# Shaping a minibinder for a fused MFS/spermidine synthase

The target is a fused MFS/spermidine synthase from Terriglobia, possibly just one domain of it. Its binding site spans an N-terminal helix, several strands, a second helix and loops rich in acidic residues. The binder has 68 residues in three helices.

Target sequence: MSQIIELFDENEVSIDSPGEPSPFIHEYSGAVCLHFNQDEVQSAMYKHAPDELVLSYTRTMMNFLVFNKHPRHVGMIGLGGGSMPKYCYRRLPDTTISVAEINPEVIALRDRFLVPKDDQRFMVYCEDGADFVHRQPGRFDVLLVDGFDHKGQPPQLCSQQFYSDCYRALTSPGLLIVNVCDGRDLISRIRRSFRNQVNVADAHDDTANIIVFASKGGIPAAPRSSPRTARIAQRLPVQRWA

Starting binder: SEELRRAVAEVYRSMEAELDRIEAAGGGDAPLKARILKWRIEILIEYALGRGIDEELIQAIRDLARRA

Predicted structure:
Amino acid sequence: MSQIIELFDENEVSIDSPGEPSPFIHEYSGAVCLHFNQDEVQSAMYKHAPDELVLSYTRTMMNFLVFNKHPRHVGMIGLGGGSMPKYCYRRLPDTTISVAEINPEVIALRDRFLVPKDDQRFMVYCEDGADFVHRQPGRFDVLLVDGFDHKGQPPQLCSQQFYSDCYRALTSPGLLIVNVCDGRDLISRIRRSFRNQVNVADAHDDTANIIVFASKGGIPAAPRSSPRTARIAQRLPVQRWA
Amino acid sequence: SEELRRAVAEVYRSMEAELDRIEAAGGGDAPLKARILKWRIEILIEYALGRGIDEELIQAIRDLARRA
Repeated sequence: MSQIIELFDENEVSIDSPGEPSPFIHEYSGAVCLHFNQDEVQSAMYKHAPDELVLSYTRTMMNFLVFNKHPRHVGMIGLGGGSMPKYCYRRLPDTTISVAEINPEVIALRDRFLVPKDDQRFMVYCEDGADFVHRQPGRFDVLLVDGFDHKGQPPQLCSQQFYSDCYRALTSPGLLIVNVCDGRDLISRIRRSFRNQVNVADAHDDTANIIVFASKGGIPAAPRSSPRTARIAQRLPVQRWA
Repeated sequence: SEELRRAVAEVYRSMEAELDRIEAAGGGDAPLKARILKWRIEILIEYALGRGIDEELIQAIRDLARRA
């Protein structure tokens, strides 16, 4: 009880370099938050639980673990505050994790968010996510796409070519998970590249974002109302699979 | 738990009071102060969602975020 009150304590609010250009940090007693603009929190970390997934959409994206509990190689486009890379590093001790982040200023903030140092199974590359995926055919069991800048999703992560390259970069039966903010055309491009083997979930935050799950090998068509799938979904926050 | 729900509600009321003070004081920096508070309210929403807090309280917190 007293932990949550201290977590949101008003007396320790600060904003690091709130001007232009992005990114900037908003910190208070219990959390560190990353922003690319003044409209939204892009990433957050609880100081007392730095590996916890704070933002609801990240919990939805991690639902790939329902389908693949032991991926050998996870690729991630976008570092942000490193919530998903840290979570995977801690939860999946035998998994190789490769992260592409185009903005060196975001990478420079990794220590503020306690992102692990690079080692034999965890690497952050300063690289355009489209180039990163293009050069690595057959590499990833799971590929997470969460690349945003101050204007939203960059055009090179929205193209038909990018999602064809994602298809090629996955092993069989690899999984692509995409955070989509403005998306009917984007969802259609993903469907084309993935032979319509696609499902969607609500990000369950106050955004209109949709989380797209696409499979190279065919995701089991688990009914969203099956007793087993429904029970698992009740334990995973902010997930709605129609 | 009831204890966690009460703690979340207490934080919510504290943030509501803070917003009331910002609006009452006014001034040229009131929009910036409200925006910074809005970011903290949004993290409280995410906390409450992650802890399984009931939709009635979450909706109240969302309404506060929209007001800010």

All structures and outcomes here are computed, and none comes from an experiment. Each trial mutates the binder in the best design so far and is compared with that design.

## The second and third helices

What follows from isoleucine in place of Arg40, glutamine in place of Glu46 and isoleucine in place of Leu49?

Result: Binding is predicted to weaken sharply, with no reliable pose. In the starting design, Arg40 hydrogen-bonds to the backbone of target Phe8, and Glu46 to target Ser56. Isoleucine's side chain cannot form such bonds, but any of the three helix 2 mutations could be responsible.

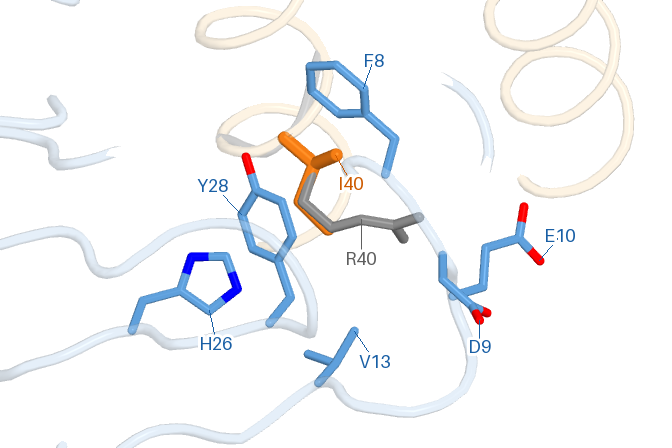
Isoleucine in place of Arg40, overlaid on the earlier pose near target Phe8, Glu10, His26 and Tyr28, with the old side chain gray, the new orange and target residues blue. These views use one predicted model apiece and draw its polar contacts as dashes; the text counts only contacts that most of the models share.

What does lysine in place of Ala65 do?

Result: It is predicted to strengthen binding and is carried forward. Alanine makes no lasting contact from helix 3, whereas the long, positive lysine forms a salt bridge with target Asp206, the likely source of the gain.

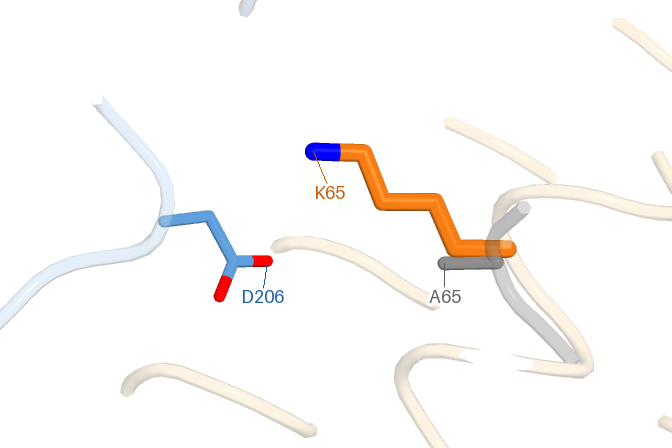
Lysine in place of Ala65, with target Asp206.

How does the binder fare with glutamine in place of Glu42 and lysine in place of Arg62?

Result: The modelled interface improves, and both mutations stay. Gln42 retains the packing and backbone hydrogen bond with target Val41. Lys62 still touches target Asp206 without arginine's salt bridge, while binder Lys65 gains one to target Glu40. Removing a negative charge beside acidic loops plausibly helps, though neither mutation is tested alone.

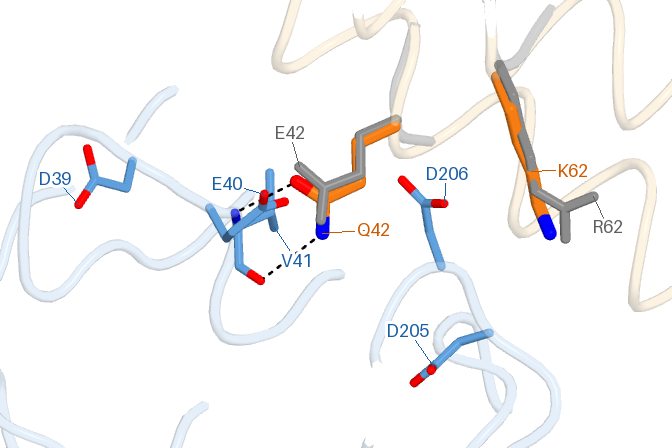
Glutamine in place of Glu42 and lysine in place of Arg62, with target Glu40, Val41, Asp205 and Asp206.

## The first and second helices

What about tyrosine in place of both Met15 and Arg35, with phenylalanine in place of Leu49?

Result: Affinity is expected to fall steeply, and no convincing pose emerges. Met15 in helix 1 normally rests on target Phe8 and Arg35 in helix 2 on target Gln38, while Leu49 grazes the site. Three rigid rings may be hard to accommodate.

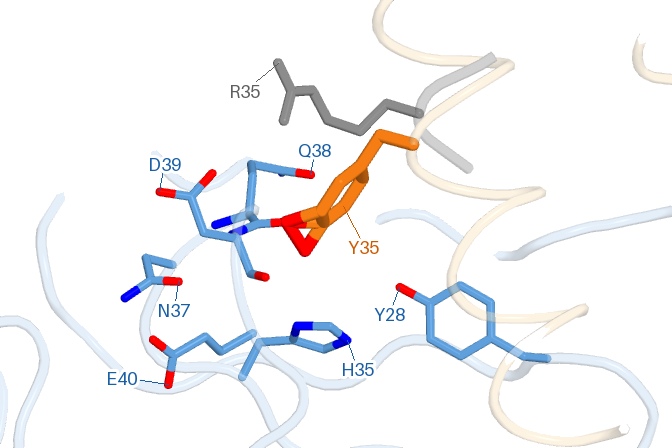
Tyrosine in place of Arg35, near target His35, Gln38 and Asp39.

What comes of phenylalanine in place of Met15, serine in place of Ile36 and alanine in place of Gly50?

Result: Predicted binding is about the same, so none is adopted. Phe15 preserves the packing on target Phe8. Ser36 trades a hydrophobic contact with target Ile15 for a hydrogen bond to target His26, and Ala50, like glycine, only brushes target Arg59.

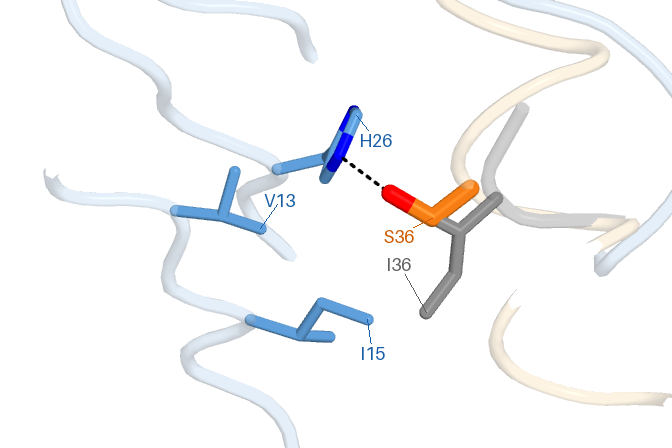
Serine in place of Ile36, with target Val13, Ile15 and His26.

What happens with isoleucine in place of Val11, alanine in place of Arg40 and glutamine in place of Leu49?

Result: The trio is predicted to impair binding severely, leaving the pose uncertain. Val11 ordinarily nestles against target Ile4, Ile5 and Phe8. Alanine cannot supply Arg40's hydrogen bond or its salt bridge to target Glu10, a plausible cause that is not isolated here.

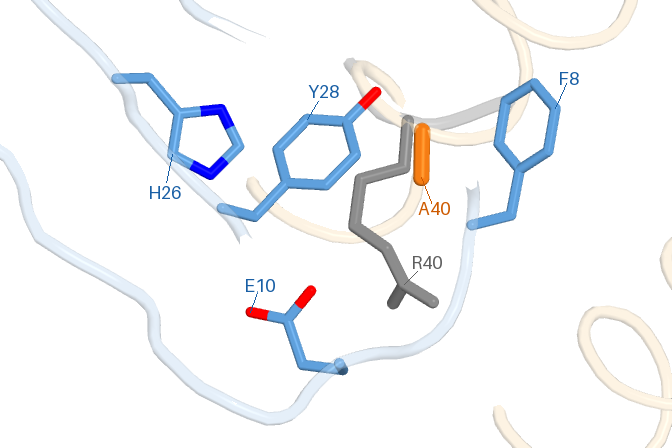
Alanine in place of Arg40, overlaid on the earlier pose near target Phe8, Glu10, His26 and Tyr28.

## Helix 2 and its neighbours

What is the effect of alanine in place of Tyr47 and histidine in place of Lys62?

Result: The modelled interface deteriorates greatly. Tyrosine's ring lies against target Ile4, Leu7, Phe8 and Tyr46, while alanine scarcely reaches Ile4 and Tyr46. His62 keeps its contact with target Asp206 and adds a hydrogen bond, so the vacated hydrophobic patch is the likelier cause.

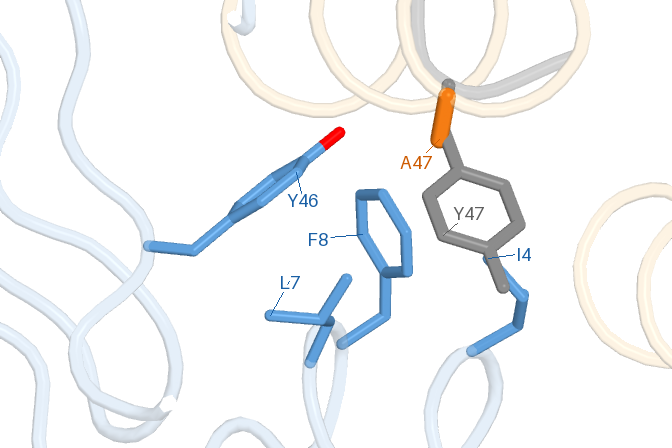
Alanine in place of Tyr47, with target Ile4, Leu7, Phe8 and Tyr46.

How do proline in place of Arg6 and methionine in place of Trp39 fare?

Result: They are expected to reduce affinity substantially. Methionine still touches target His35 and Val41 but loses tryptophan's packing on target Phe24, His26 and Gln38, and its hydrogen bond to the Gln38 backbone. Position 6 has no steady contact either way, though proline could distort helix 1.

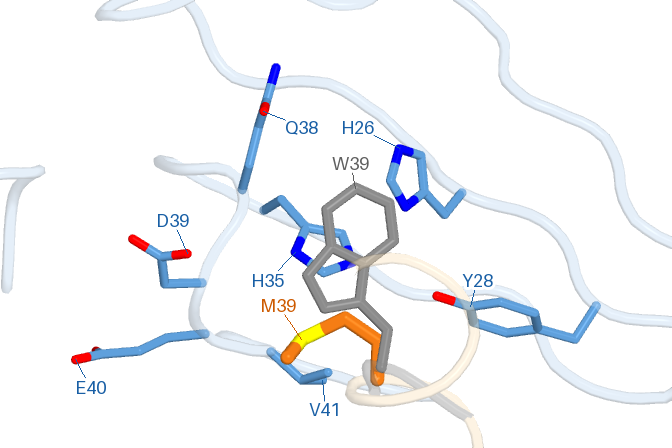
Methionine in place of Trp39, with target His26, His35, Gln38 and Val41.

What about asparagine in place of Gln42 with glutamate in place of Leu49?

Result: Binding is predicted to weaken greatly, and no dependable pose is found. The shorter asparagine may miss glutamine's hydrogen bond to the backbone of target Val41, and Glu49 would put negative charge near target Asp205.

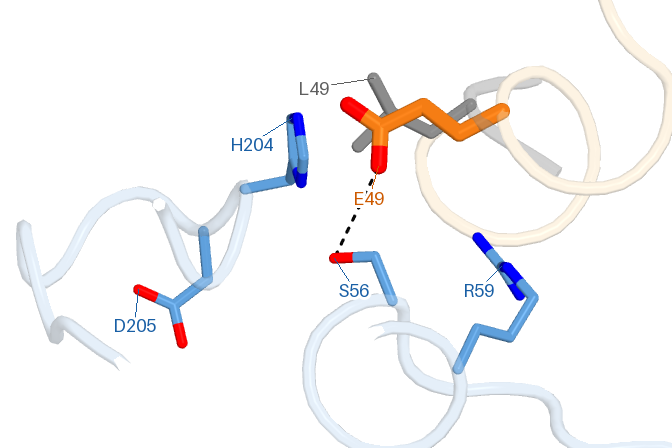
Glutamate in place of Leu49, near target Ser56, Arg59, His204 and Asp205.

## The margins of the site

What does arginine in place of Ser14 do?

Result: Expected affinity hardly moves, and the mutation is set aside. Arginine reaches from helix 1 to target Ile5, which serine does not, but binder Arg40 loses its salt bridge to target Glu10. The two effects may cancel.

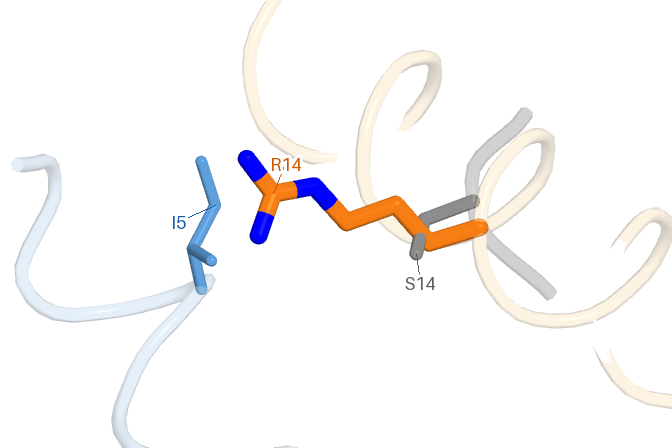
Arginine in place of Ser14, with target Ile5.

What follows from phenylalanine in place of Met15 and arginine in place of Leu49?

Result: The pair is predicted to impair binding. Arg49 gains a hydrogen bond to the backbone of target His204 and a salt bridge with target Asp206, but Phe15 loses the contact with target Phe8. Since Phe15 keeps that contact in an earlier trial, Arg49 may be shifting the binder.

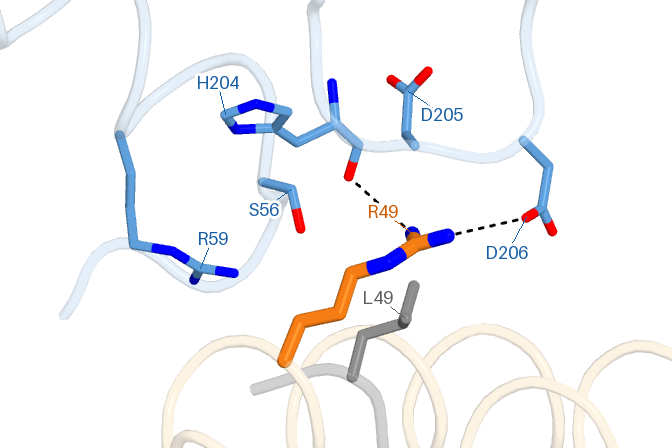
Arginine in place of Leu49, with target His204, Asp205 and Asp206.

## The middle of helix 2 and nearby helices

How does the binder respond to arginine in place of Glu46 and glutamine in place of Lys65?

Result: Predicted binding weakens drastically, with no trustworthy pose. Glu46 sits against target Val54 and Leu55 and bonds to target Ser56, a spot that may not suit a long hydrogen-bond donor. Neutral glutamine also cannot form Lys65's salt bridges to target Glu40 and Asp206.

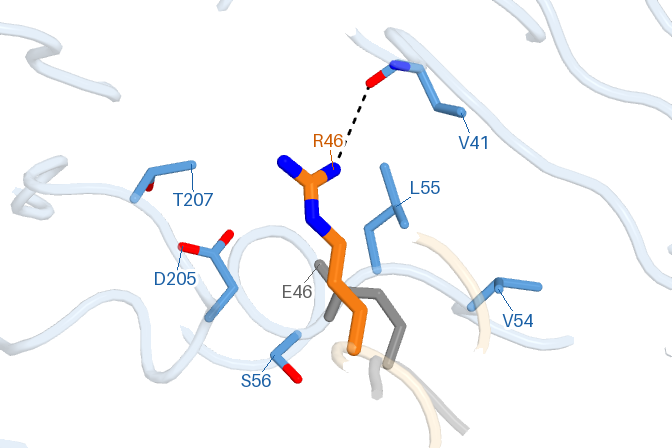
Arginine in place of Glu46, near target Val54, Leu55, Ser56 and Asp205.

What changes with isoleucine in place of Leu44?

Result: Affinity is expected to drop. Isoleucine keeps leucine's contact with target Phe8 and adds target Ile4, so the contacts do not explain the loss. Its branching near the backbone may suit the helix less well.

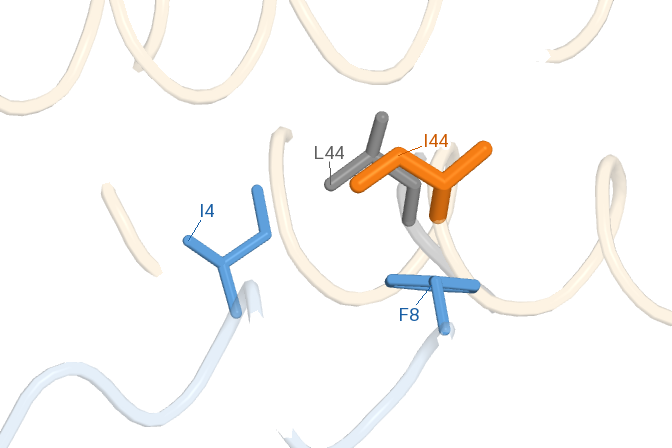
Isoleucine in place of Leu44, with target Ile4 and Phe8.

What about leucine in place of Ile43 and asparagine in place of Glu46?

Result: Predicted binding holds roughly steady, and neither is kept. Both positions lose contact with target Val54. Asn46 still bonds to the backbone of target Ser56, though not its side chain, and removes a negative charge near target Asp205, which may compensate.

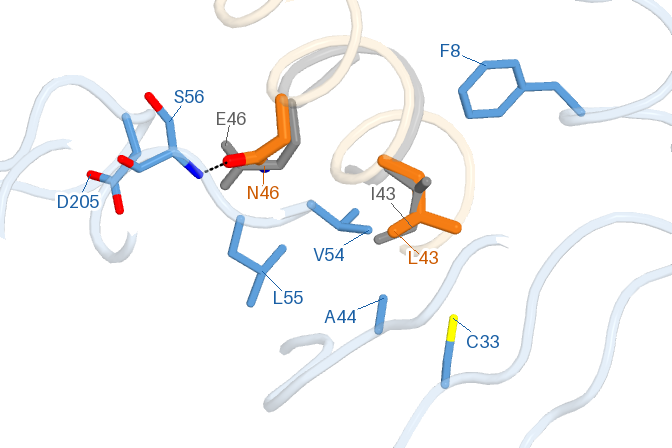
Leucine in place of Ile43 and asparagine in place of Glu46, with target Phe8, Cys33, Val54 and Ser56.

What comes of arginine in place of Ser14, lysine in place of Gln42 and alanine in place of Gly50?

Result: Together they are expected to enhance affinity, and all three are carried forward. Lys42 gives up the hydrogen bond to target Val41 but forms salt bridges with target Asp205 and Asp206. Arg14 touches target Ile5, and Ala50 skims target Arg59. The salt bridges are a plausible explanation, although Lys42 is never tried alone.

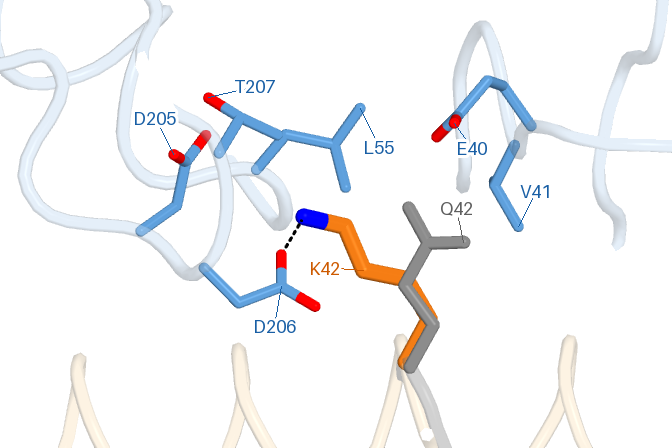
Lysine in place of Gln42, with target Val41, Asp205 and Asp206.

## Around the target's N-terminal helix

What is the effect of glutamate in place of Met15 and alanine in place of Glu18?

Result: The modelled interface deteriorates markedly. Ala18 removes a like-charge pairing with target Glu10, but Glu15 loses methionine's packing on target Phe8, and binder Glu10 and Arg14 leave target Ile5. A charge probably suits this hydrophobic face poorly.

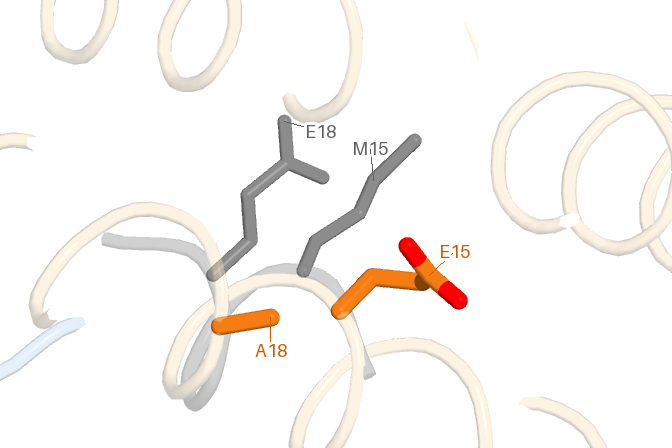
Glutamate in place of Met15 and alanine in place of Glu18, with the old binder overlaid on the new pose and no target residue close enough to draw.

How do arginine in place of binder Glu10 and proline in place of Tyr47 fare?

Result: Binding is predicted to weaken severely, and the pose becomes unreliable. Binder Glu10 ordinarily touches only target Ile5. Proline is the stronger suspect, since it removes the ring covering target Ile4, Leu7, Phe8 and Tyr46 and may kink helix 2.

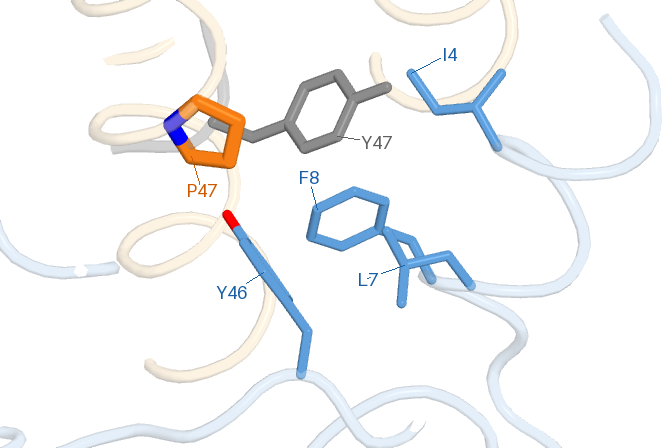
Proline in place of Tyr47, overlaid on the earlier pose near target Ile4, Leu7, Phe8 and Tyr46.

What does leucine in place of Ile43 do by itself?

Result: It is predicted to impair binding. Leucine keeps target Phe8 and Cys33 but exchanges target Tyr46 and Val54 for Tyr28. Isoleucine's shape seems to fit better, and the earlier neutral outcome with Leu43 may reflect the accompanying Asn46 or the different background.

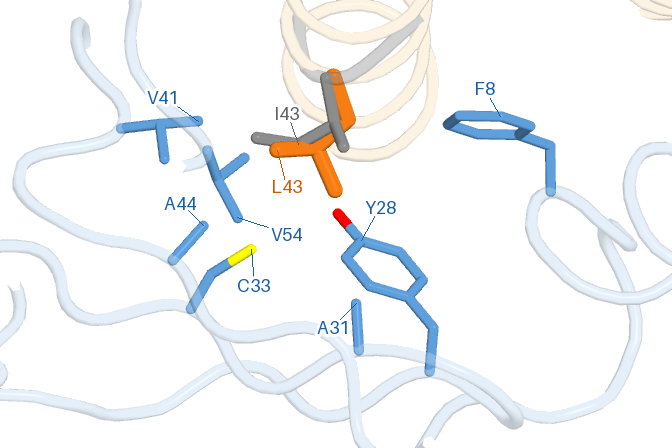
Leucine in place of Ile43, with target Phe8, Tyr28, Cys33 and Val54.

## What the target wants from a binder

The best design overall carries Arg14, Lys42, Ala50, Lys62 and Lys65. It is predicted to bind far better than the starting design, with a confidently modelled interface.

Final binder: SEELRRAVAEVYRRMEAELDRIEAAGGGDAPLKARILKWRIKILIEYALARGIDEELIQAIKDLKRRA

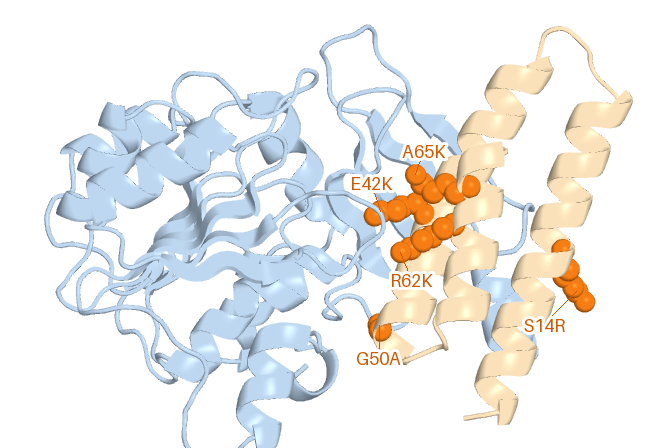
The final complex, with the target pale blue, the binder pale orange and side chains that differ from the start as orange spheres.

The predictions favor a hydrophobic centre around target Phe8, made of binder Val11, Met15, Ile43, Leu44 and Tyr47. Shape matters here, since swapping leucine and isoleucine alone at either 43 or 44 weakens predicted binding. They also favor large aromatics at binder positions 39 and 47, arginine at 40 and a hydrogen-bond acceptor at 46 facing target Ser56, although these preferences rest on combined mutations.

At the edge, the predictions favor lysines facing target Asp205 and Asp206, most clearly at binder position 65 and probably at 42. They argue against helical prolines and a negative charge at binder position 15. Binder Leu49 is safest left alone, since every variant that changes it fares worse in the predictions, even one with an added salt bridge, though always alongside other mutations.